Nanobody variants against the protein-export protein SecB

A glutamate sits on a helix of bacterial SecB, its negative charge close to a run of hydrophobic side chains. With a second helical stretch and a strand near the start of the chain, this helix forms the site for a 116-residue nanobody. All structures and binding effects here come from computation, and none is a laboratory measurement.

SecB, the target: MSEAQQPQASFQIEKIYVKDISLEIPNAPQAFMQQAQPQVEVQINTASSQFADVYFEVTVSATVTARAEERTLFLAEAVQAGIFSVRNVPTEELDPLLGVACPTILYPYLRETISDLIARGGFPPVLLSAISFEALYMQRLQQRQQQQQQQQQQQQQQGGEGPRIEVAR

The starting nanobody: QVQLQESGGGLVQPGGSLRLSCAASGDISGILLIGWYRQSPGKQRELVATIFAGGGAHHVYSVKGRFTISRENAKNAWYLQMNSLKPEDTGVYYCHAILLGTPGSWGQGTQVTVSS

In silico complex, binder last:
């Protein structure tokens, strides 16, 4: 059996850093006198980009907005980043590494950064909830497959066979 | 170093079932994902299914609904349950692990033959 030994895949953390951080308290000092219970909204986003041969930057960002009675108490944002080196990984495994493994590694740092940031603003810290980046990745895969099916239907024929779902991307 | 060993392959008739096992030895801490791949005669190795360390699983379209990747808790083993097998599923099946900070590993492969 002369199957070439597959080169060993490697995946490493090269650096973890806060790429961007901001806190705004546009209605201070009156925001601190607010008696109504605040409503807190949290948005989480991920992104990745290749910036060199084997090097990728992955970010997980959080935007936290607290409001009471139409008054903004604070707006906090943080972008948690990491640089990862990825070598000799089968093409099909790169996307899930960047979309699941990397954000999962970064998220605890983002949670701490957001909590500390809000506390420095004089508010009770906000503890970001646990997130399944696996579930988010699966949703993104389904959306991508649905969009490809719609584009193929528009380019090929009207009617005919039903949607074709192509997985492994 | 992690070493992977597949088992459970064999000869089966179309429509039959097989259960492949991927057993790991060594330090499995840091496994980020496990993939099952197959290599049909004369073709390149292709992904069949992936399972993340957190348990989420993904299957390629050609096997969705027929194959199920899983992990046995508290054990160093992963499985590929293959149902409704077709001649097109014939090939050598490999498991592959990607680890944080440690070189990834391929198993030696197990032959699956679906023959009428």
């Amino acid at each position: 059996m002369s199957e070439a030994q597959q080169p060993q895949a490697s995946f490493q953390i090269e650096k973890i850093y806060v790429k961007d951080i901001s806190l705004e308290i546009p209605n201070a000092p009156q925001a601190f006198m607010q008696q109504a219970q605040p409503q807190v909204e949290v948005q989480i986003n991920t992104a990745s980009s290749q910036f060199a041969d084997v090097y990728f930057e992955v970010t997980v960002s959080a935007t936290v907005t607290a409001r009471a009675e139409e008054r903004t108490l604070f707006l906090a944002e943080a972008v948690q980043a990491g640089i990862f080196s990825v070598r000799n990984v089968p093409t099909e495994e790169l996307d899930p590494l960047l979309g699941v493994a990397c954000p999962t590694i970064l998220y605890p740092y983002l949670r701490e950064t957001i909590s500390d940031l809000i506390a420095r603003g004089g508010f009770p810290p906000v503890l970001l909830s646990a997130i399944s980046f696996e579930a988010l990745y699966m949703q993104r895969l389904q959306q991508r497959q649905q969009q490809q099916q719609q584009q193929q239907q528009q380019q090929q024929q009207q009617g005919g066979e039903g949607p074709r779902i192509e997985v492994a991307r | 170093q992690v070493q992977l060993q597949e088992s459970g392959g064999g000869l089966v008739q179309p429509g039959g079932s097989l259960r492949l096992s991927c057993a790991a030895s060594g330090d499995i801490s840091g496994i980020l994902l496990i993939g099952w791949y197959r290599q049909s005669p004369g073709k390149q190795r292709e992904l069949v299914a992936t399972i993340f360390a957190g348990g989420g699983a993904h299957h390629v379209y050609s096997v969705k609904g027929r194959f199920t990747i899983s992990r046995e808790n508290a054990k160093n083993a992963w499985y590929l349950q293959m149902n409704s097998l077709k001649p097109e599923d014939t090939g050598v099946y490999y498991c592959h692990a990607i680890l944080l900070g440690t070189p990834g590993s391929w198993g030696q492969g197990t032959q699956v033959t679906v023959s009428s």

Residues are numbered sequentially along each chain, not by an antibody scheme. Swaps are always in the nanobody, and each variant is made from and compared with the template, the best design so far.

1. What does L33W do in CDR1, where the leucine rests against SecB's E93, P96 and L97? The predicted effect is strongly negative. No reliable bound arrangement emerges, so the new contacts are unknown, but tryptophan is probably too bulky for the space beside this helix.

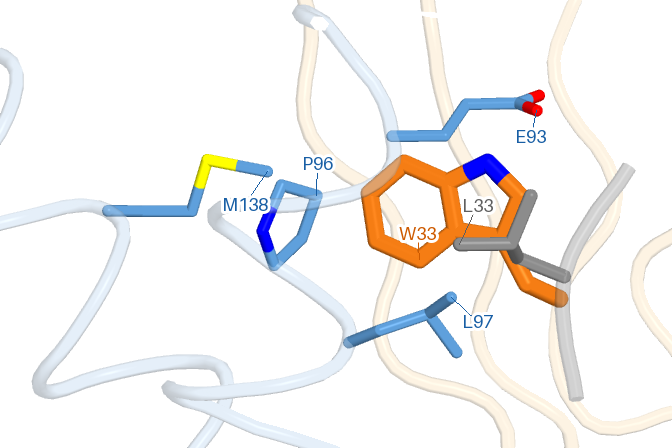
L33W beside SecB's E93, P96, L97 and M138, with the old side chain gray, the new one orange and target residues blue. Throughout, dashed lines are the polar contacts of just the one model drawn; the text follows the consensus of the predictions, so the two can differ.

2. How does H59F fare, at a CDR2 position with no consistent contact with SecB? The variant is expected to be a stronger binder and becomes the template. The phenylalanine also stays clear of the target, while nanobody L33 and W106 lose their contacts with SecB's E93 and Q6, respectively. The contacts do not explain the gain, which may arise within the nanobody.

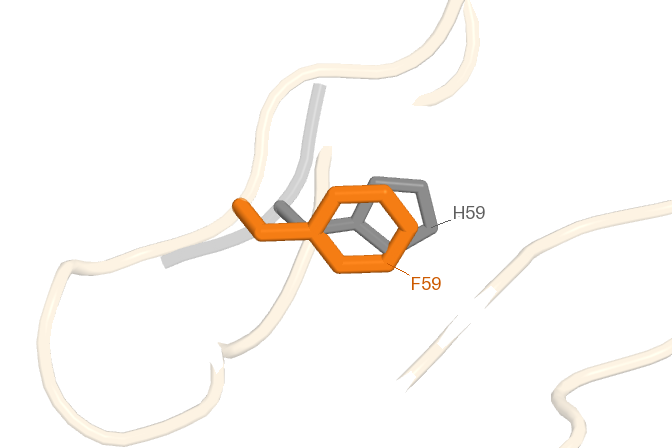
H59F, with no target residue near enough to draw.

3. What follows from G55R/A57I/H58M in CDR2, where G55 grazes SecB's E134, A57 grazes its M138, and H58 lies against its M138 and L141? The modelled interface deteriorates. Arginine only brushes the target's T104 and E134, isoleucine finds no lasting partner, and methionine settles on E134. Nanobody G54 and G56 lose their backbone hydrogen bonds to E134, suggesting a displaced loop, though no single swap can be blamed.

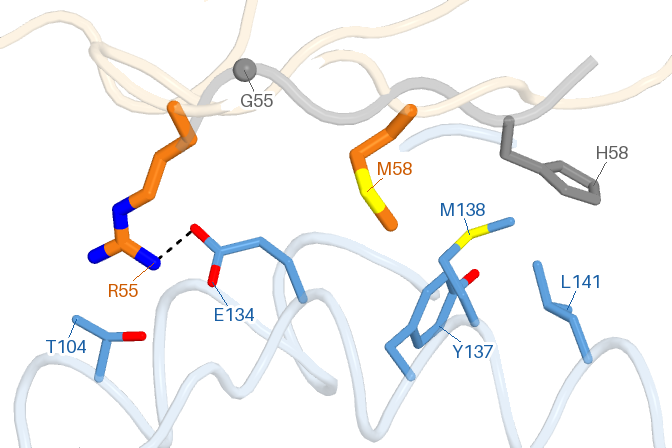
H58M and G55R near SecB's T104, E134, Y137, M138 and L141.

4. What happens with G104Y in CDR3, where the glycine's backbone hydrogen-bonds to the backbone of SecB's A9? The swap is predicted to impair binding. That bond survives, and nanobody R45 and S105 even add hydrogen bonds to the target's Q6 and Q8, respectively. The contacts offer no clear reason for the decline.

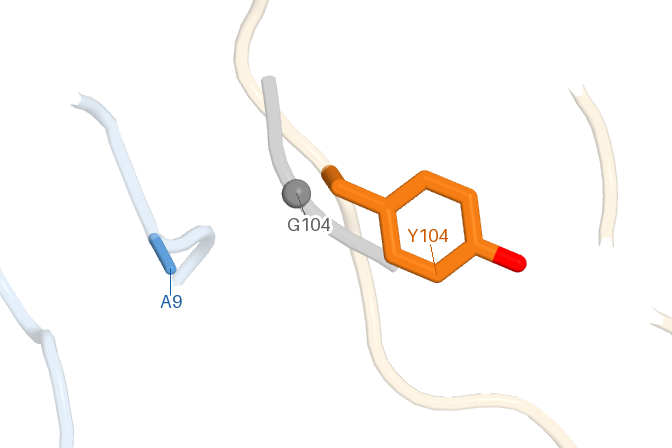
G104Y next to SecB's A9.

5. Next door in CDR3, P103 leans on SecB's Q8, so what does P103I do? It is computed to be unfavorable. Isoleucine keeps the contact, and nanobody R45 and W106 come to rest on the target's Q6. Proline restricts backbone motion, so its loss may leave the loop less ready to lie along SecB's strand.

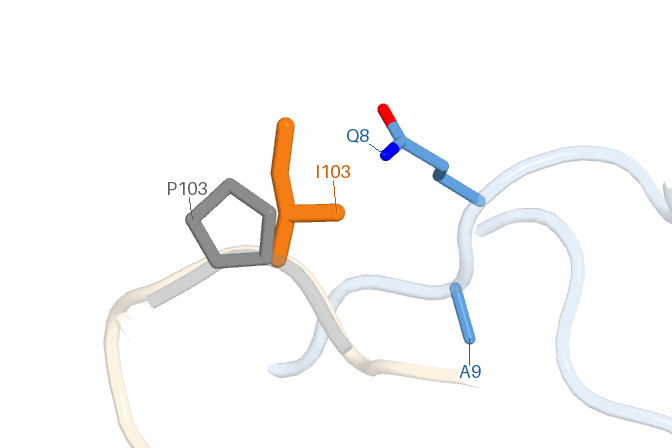
P103I with SecB's Q8 and A9.

6. How does H96Y turn out, given that this CDR3 histidine touches SecB's P90 and hydrogen-bonds to its E93? This variant is expected to be a weaker binder. Tyrosine keeps the P90 contact but not the bond, and nanobody T50 bonds to E93 instead. The longer side chain may be poorly placed to reach the carboxylate.

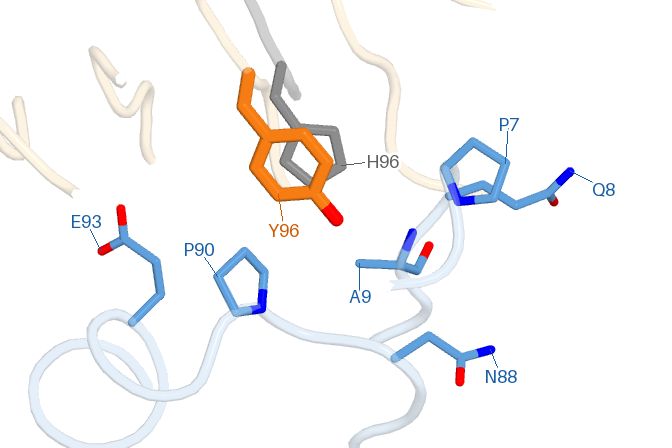
H96Y among SecB's P7, Q8, A9, N88, P90 and E93.

7. What comes of G54D/G56A/L100Y, when both CDR2 glycines make backbone hydrogen bonds to SecB's E134 and the CDR3 leucine nestles against its F11 and I13? The set is predicted to impair binding severely, and the complex cannot be modelled with confidence. Aspartate could repel E134, alanine could strain the turn, and tyrosine could crowd the strand, but this variant cannot separate these possibilities.

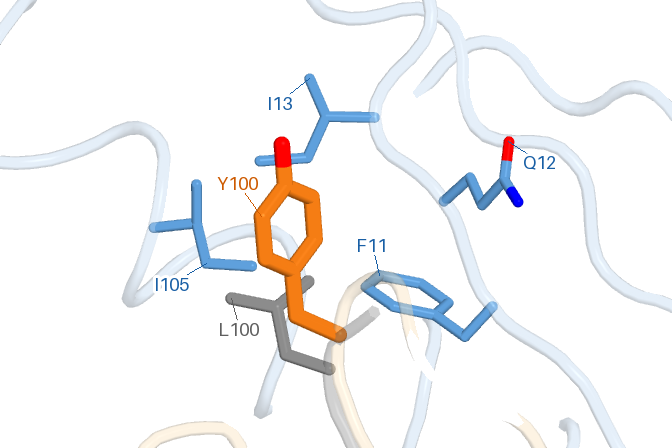
L100Y near SecB's F11, Q12, I13 and I105.

8. What is the effect of F52L in CDR2, where the ring spans SecB's P96, V100, E134, Y137 and M138? The modelled interface improves, and this variant becomes the template. Leucine keeps all of these partners except V100. Nanobody L33 and L47 gain contact with the target's E93, while H96 loses its bond to it. A smaller hydrophobic side chain may let the nanobody seat more comfortably between the helices.

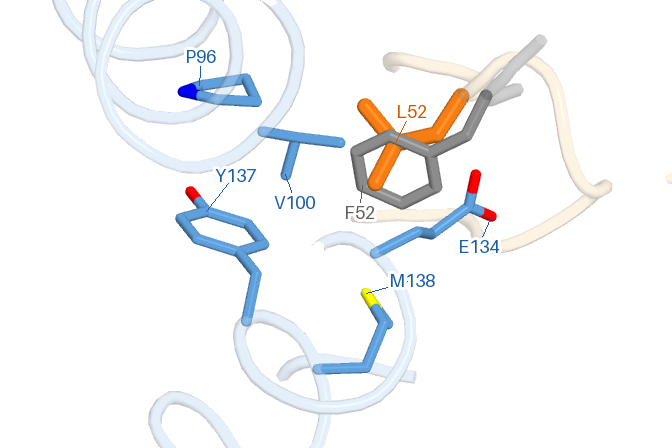
F52L with SecB's P96, V100, E134, Y137 and M138.

9. In this template, H58 of CDR2 only skims SecB's L141, so how does H58Y compare? Predicted binding is essentially unchanged, and the template stays. Tyrosine spreads over the target's Y137, M138 and L141, a hydrophobic patch suited to an aromatic ring. Losses elsewhere, including the backbone bond from nanobody G104 to SecB's Q8, may offset this.

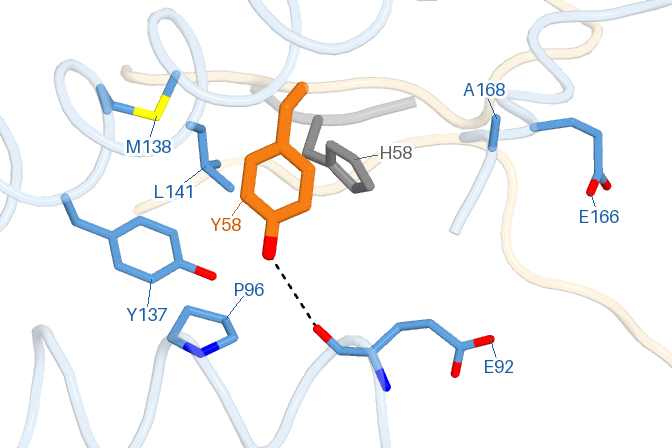
H58Y amid SecB's E92, P96, Y137, M138, L141, E166 and A168.

10. What does L99F do at a CDR3 position that just brushes SecB's F11? The computed effect is about neutral, and the swap is not kept. Phenylalanine makes the same glancing contact, and nearby contacts shift in both directions. This side chain probably points mostly away from the target.

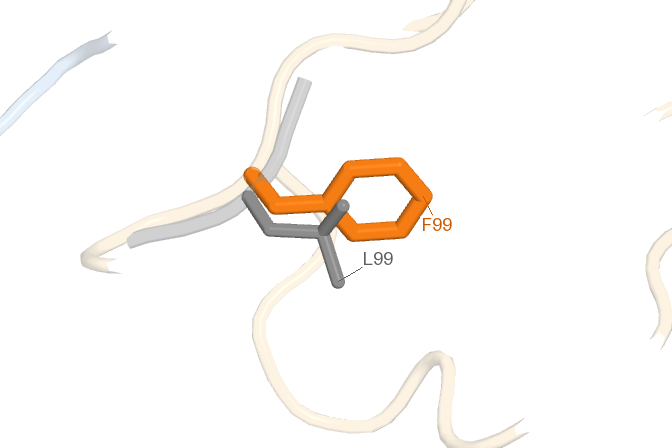
L99F, with no SecB residue within drawing distance.

11. How does G30N/H58Y/G104Y fare, when G30 in CDR1 has no regular partner, H58 skims SecB's L141, and the G104 backbone bonds to its Q8 and A9? The predicted effect is positive, and all three swaps enter the template. N30 stays off the target, Y58 covers SecB's Y137, M138 and L141, and Y104 keeps the A9 bond. Nanobody S105 now bonds to the target's Q8, and T50 to its E93. Neither tyrosine helped alone, though G104Y was tested on an earlier template, so the gain may depend on the combination and cannot be assigned to one swap.

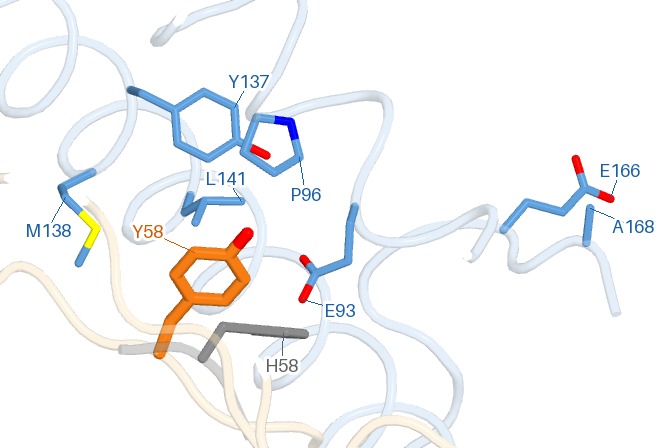
H58Y with SecB's E93, P96, Y137, M138, L141, E166 and A168.

12. What happens to CDR3 with L99G/P103G/Y104G, where L99 brushes SecB's F11, P103 rests on its Q8 and S10, and Y104 pairs with the backbone of its A9? The combination is computed to be unfavorable. G99 still grazes F11 and G104 bonds to Q8 and A9, but G103 makes only faint contact, and nanobody I98 leaves the target's V89. The added glycines probably loosen the loop, although their separate shares are unknown.

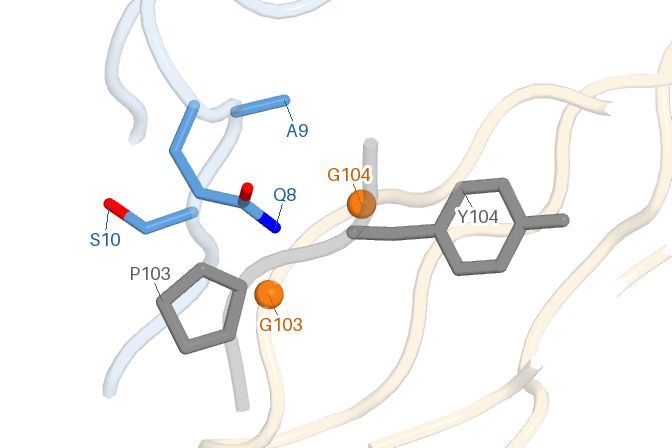
Y104G and P103G along SecB's Q8, A9 and S10.

13. What does Y104F do, removing only a hydroxyl from a residue whose backbone bonds to SecB's A9? A weaker binder is expected. The backbone bond remains, and other contacts shift modestly. The hydroxyl has no evident partner on the target, so the contacts leave the preference for tyrosine in this template unexplained.

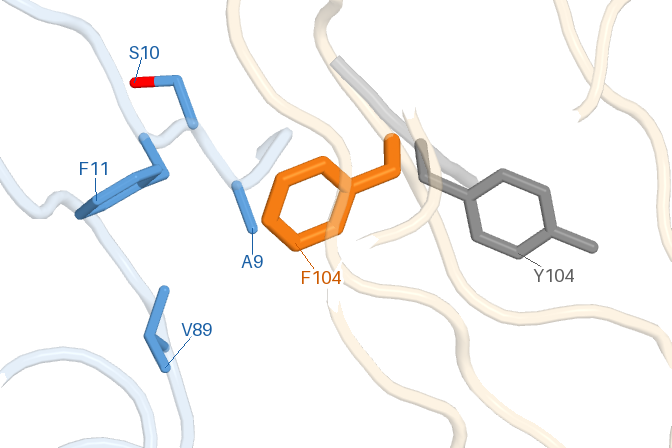
Y104F near SecB's A9, S10, F11 and V89.

14. What follows from Y58Q, where the CDR2 ring covers SecB's Y137, M138 and L141? The modelled interface deteriorates sharply. Glutamine reaches only L141, and the bonds from nanobody T50 to the target's E93 and from Y104 to its A9 disappear. A flexible polar side chain seems a poor substitute for a ring here. Since histidine and tyrosine performed alike earlier, a flat ring may matter more than the area covered.

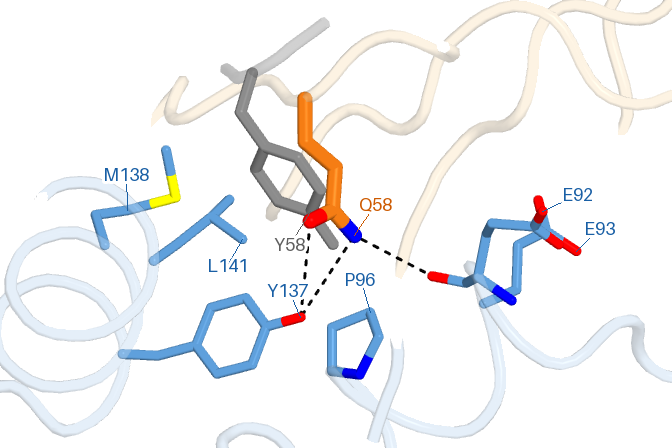
Y58Q with SecB's E92, E93, P96, Y137, M138 and L141.

15. How does L100F fare in CDR3, where the leucine sits against SecB's F11 and I13? It is predicted to impair binding greatly. Phenylalanine touches the same residues, but nanobody T50 loses hold of the target's E93. The ring may be too large for this spot and shift the whole nanobody, which would also fit the outcome of the variant containing L100Y.

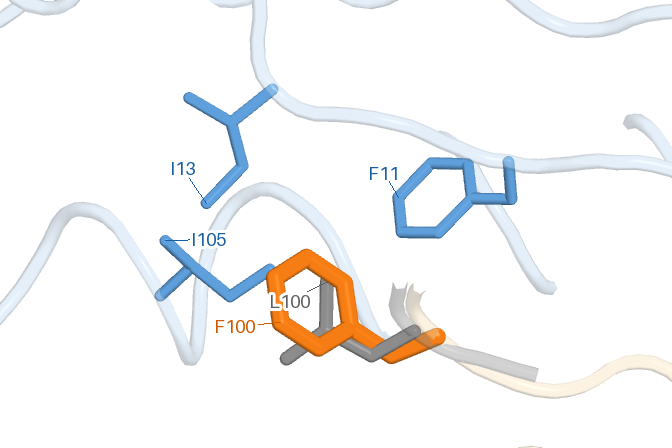
L100F beside SecB's F11, I13 and I105.

16. What is the result of I98P, given that this CDR3 isoleucine lies against SecB's F11, V89 and L97? The swap is computed to be highly unfavorable. Proline touches the target's E93 and L97 but misses F11 and V89, and nanobody L33 comes away from E93 and L97. Proline probably fills the hydrophobic space less well, and it may also distort the backbone, since it lacks an amide hydrogen.

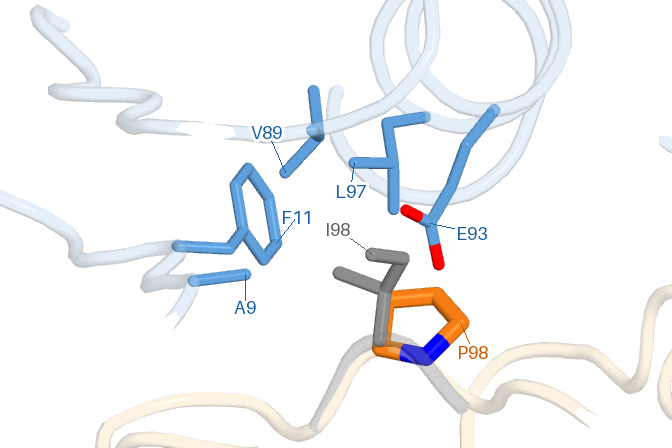
I98P among SecB's A9, F11, V89, E93 and L97.

17. What does L52F do, now that the CDR2 leucine contacts SecB's E134 and M138? The predicted effect is negative. The ring also reaches the target's P96, V100 and Y137, yet nanobody G55 loses its backbone bond to E134. As in variant 8, leucine is favored despite touching less, perhaps because the ring holds the neighboring turn out of position.

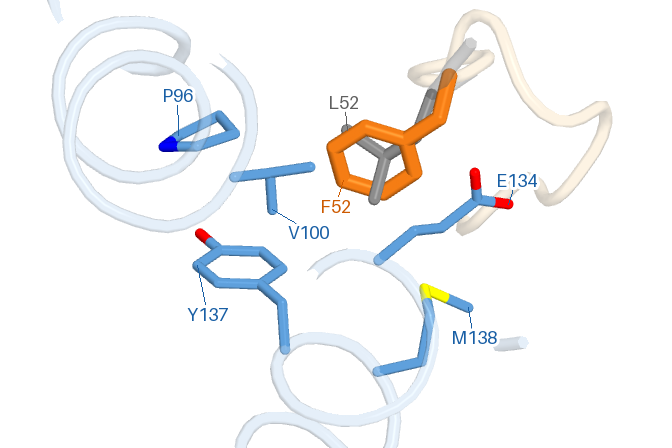
L52F with SecB's P96, V100, E134, Y137 and M138.

18. How does L33F turn out in CDR1, where the leucine lies on SecB's E93, P96 and L97? The variant is expected to be a much weaker binder, and no dependable complex is obtained. Taken with L33W, this suggests that the space accepts a branched aliphatic side chain but not a large aromatic one.

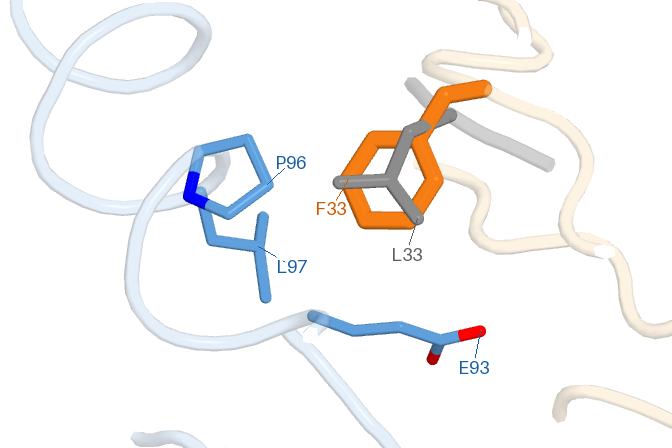
L33F against SecB's E93, P96 and L97.

The best design overall is variant 11, which carries G30N/F52L/H58Y/H59F/G104Y. It has a confidently modelled interface and is predicted to bind far better than the starting nanobody.

Its sequence: QVQLQESGGGLVQPGGSLRLSCAASGDISNILLIGWYRQSPGKQRELVATILAGGGAYFVYSVKGRFTISRENAKNAWYLQMNSLKPEDTGVYYCHAILLGTPYSWGQGTQVTVSS

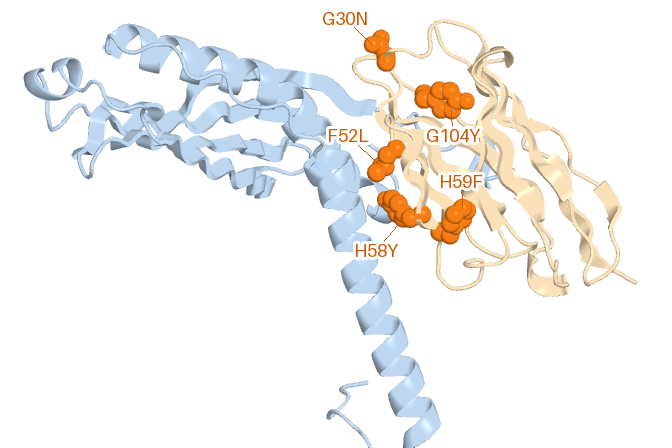
The whole final complex, with SecB pale blue, the nanobody pale orange and the side chains that differ from the start as orange spheres.

Against SecB, the predictions favor medium-sized aliphatic side chains at the hydrophobic center. Nanobody L32, L33, I98 and L100 cover the target's F11, I13, V89, P96, L97 and A101, and L52 meets its M138. A ring suits nanobody position 58, where tyrosine covers SecB's Y137, M138 and L141.

Polar contacts surround this center. SecB's E93 takes hydrogen bonds from nanobody Y37 and T50, and its E134 from the backbone of glycines 54 to 56. The backbones of nanobody G101 and Y104 pair with the target's F11 and A9, with P103 probably steadying the loop. The predictions also favor phenylalanine at nanobody position 59, histidine over tyrosine at 96 and, in the best design only, tyrosine at 104.

They disfavor aromatic side chains at nanobody positions 33, 52 and 100, proline at 98, glutamine at 58, and the multiple swaps that alter the CDR2 glycine turn or add glycines to CDR3. In these models, a side chain that fits counts for more than one that touches more of SecB.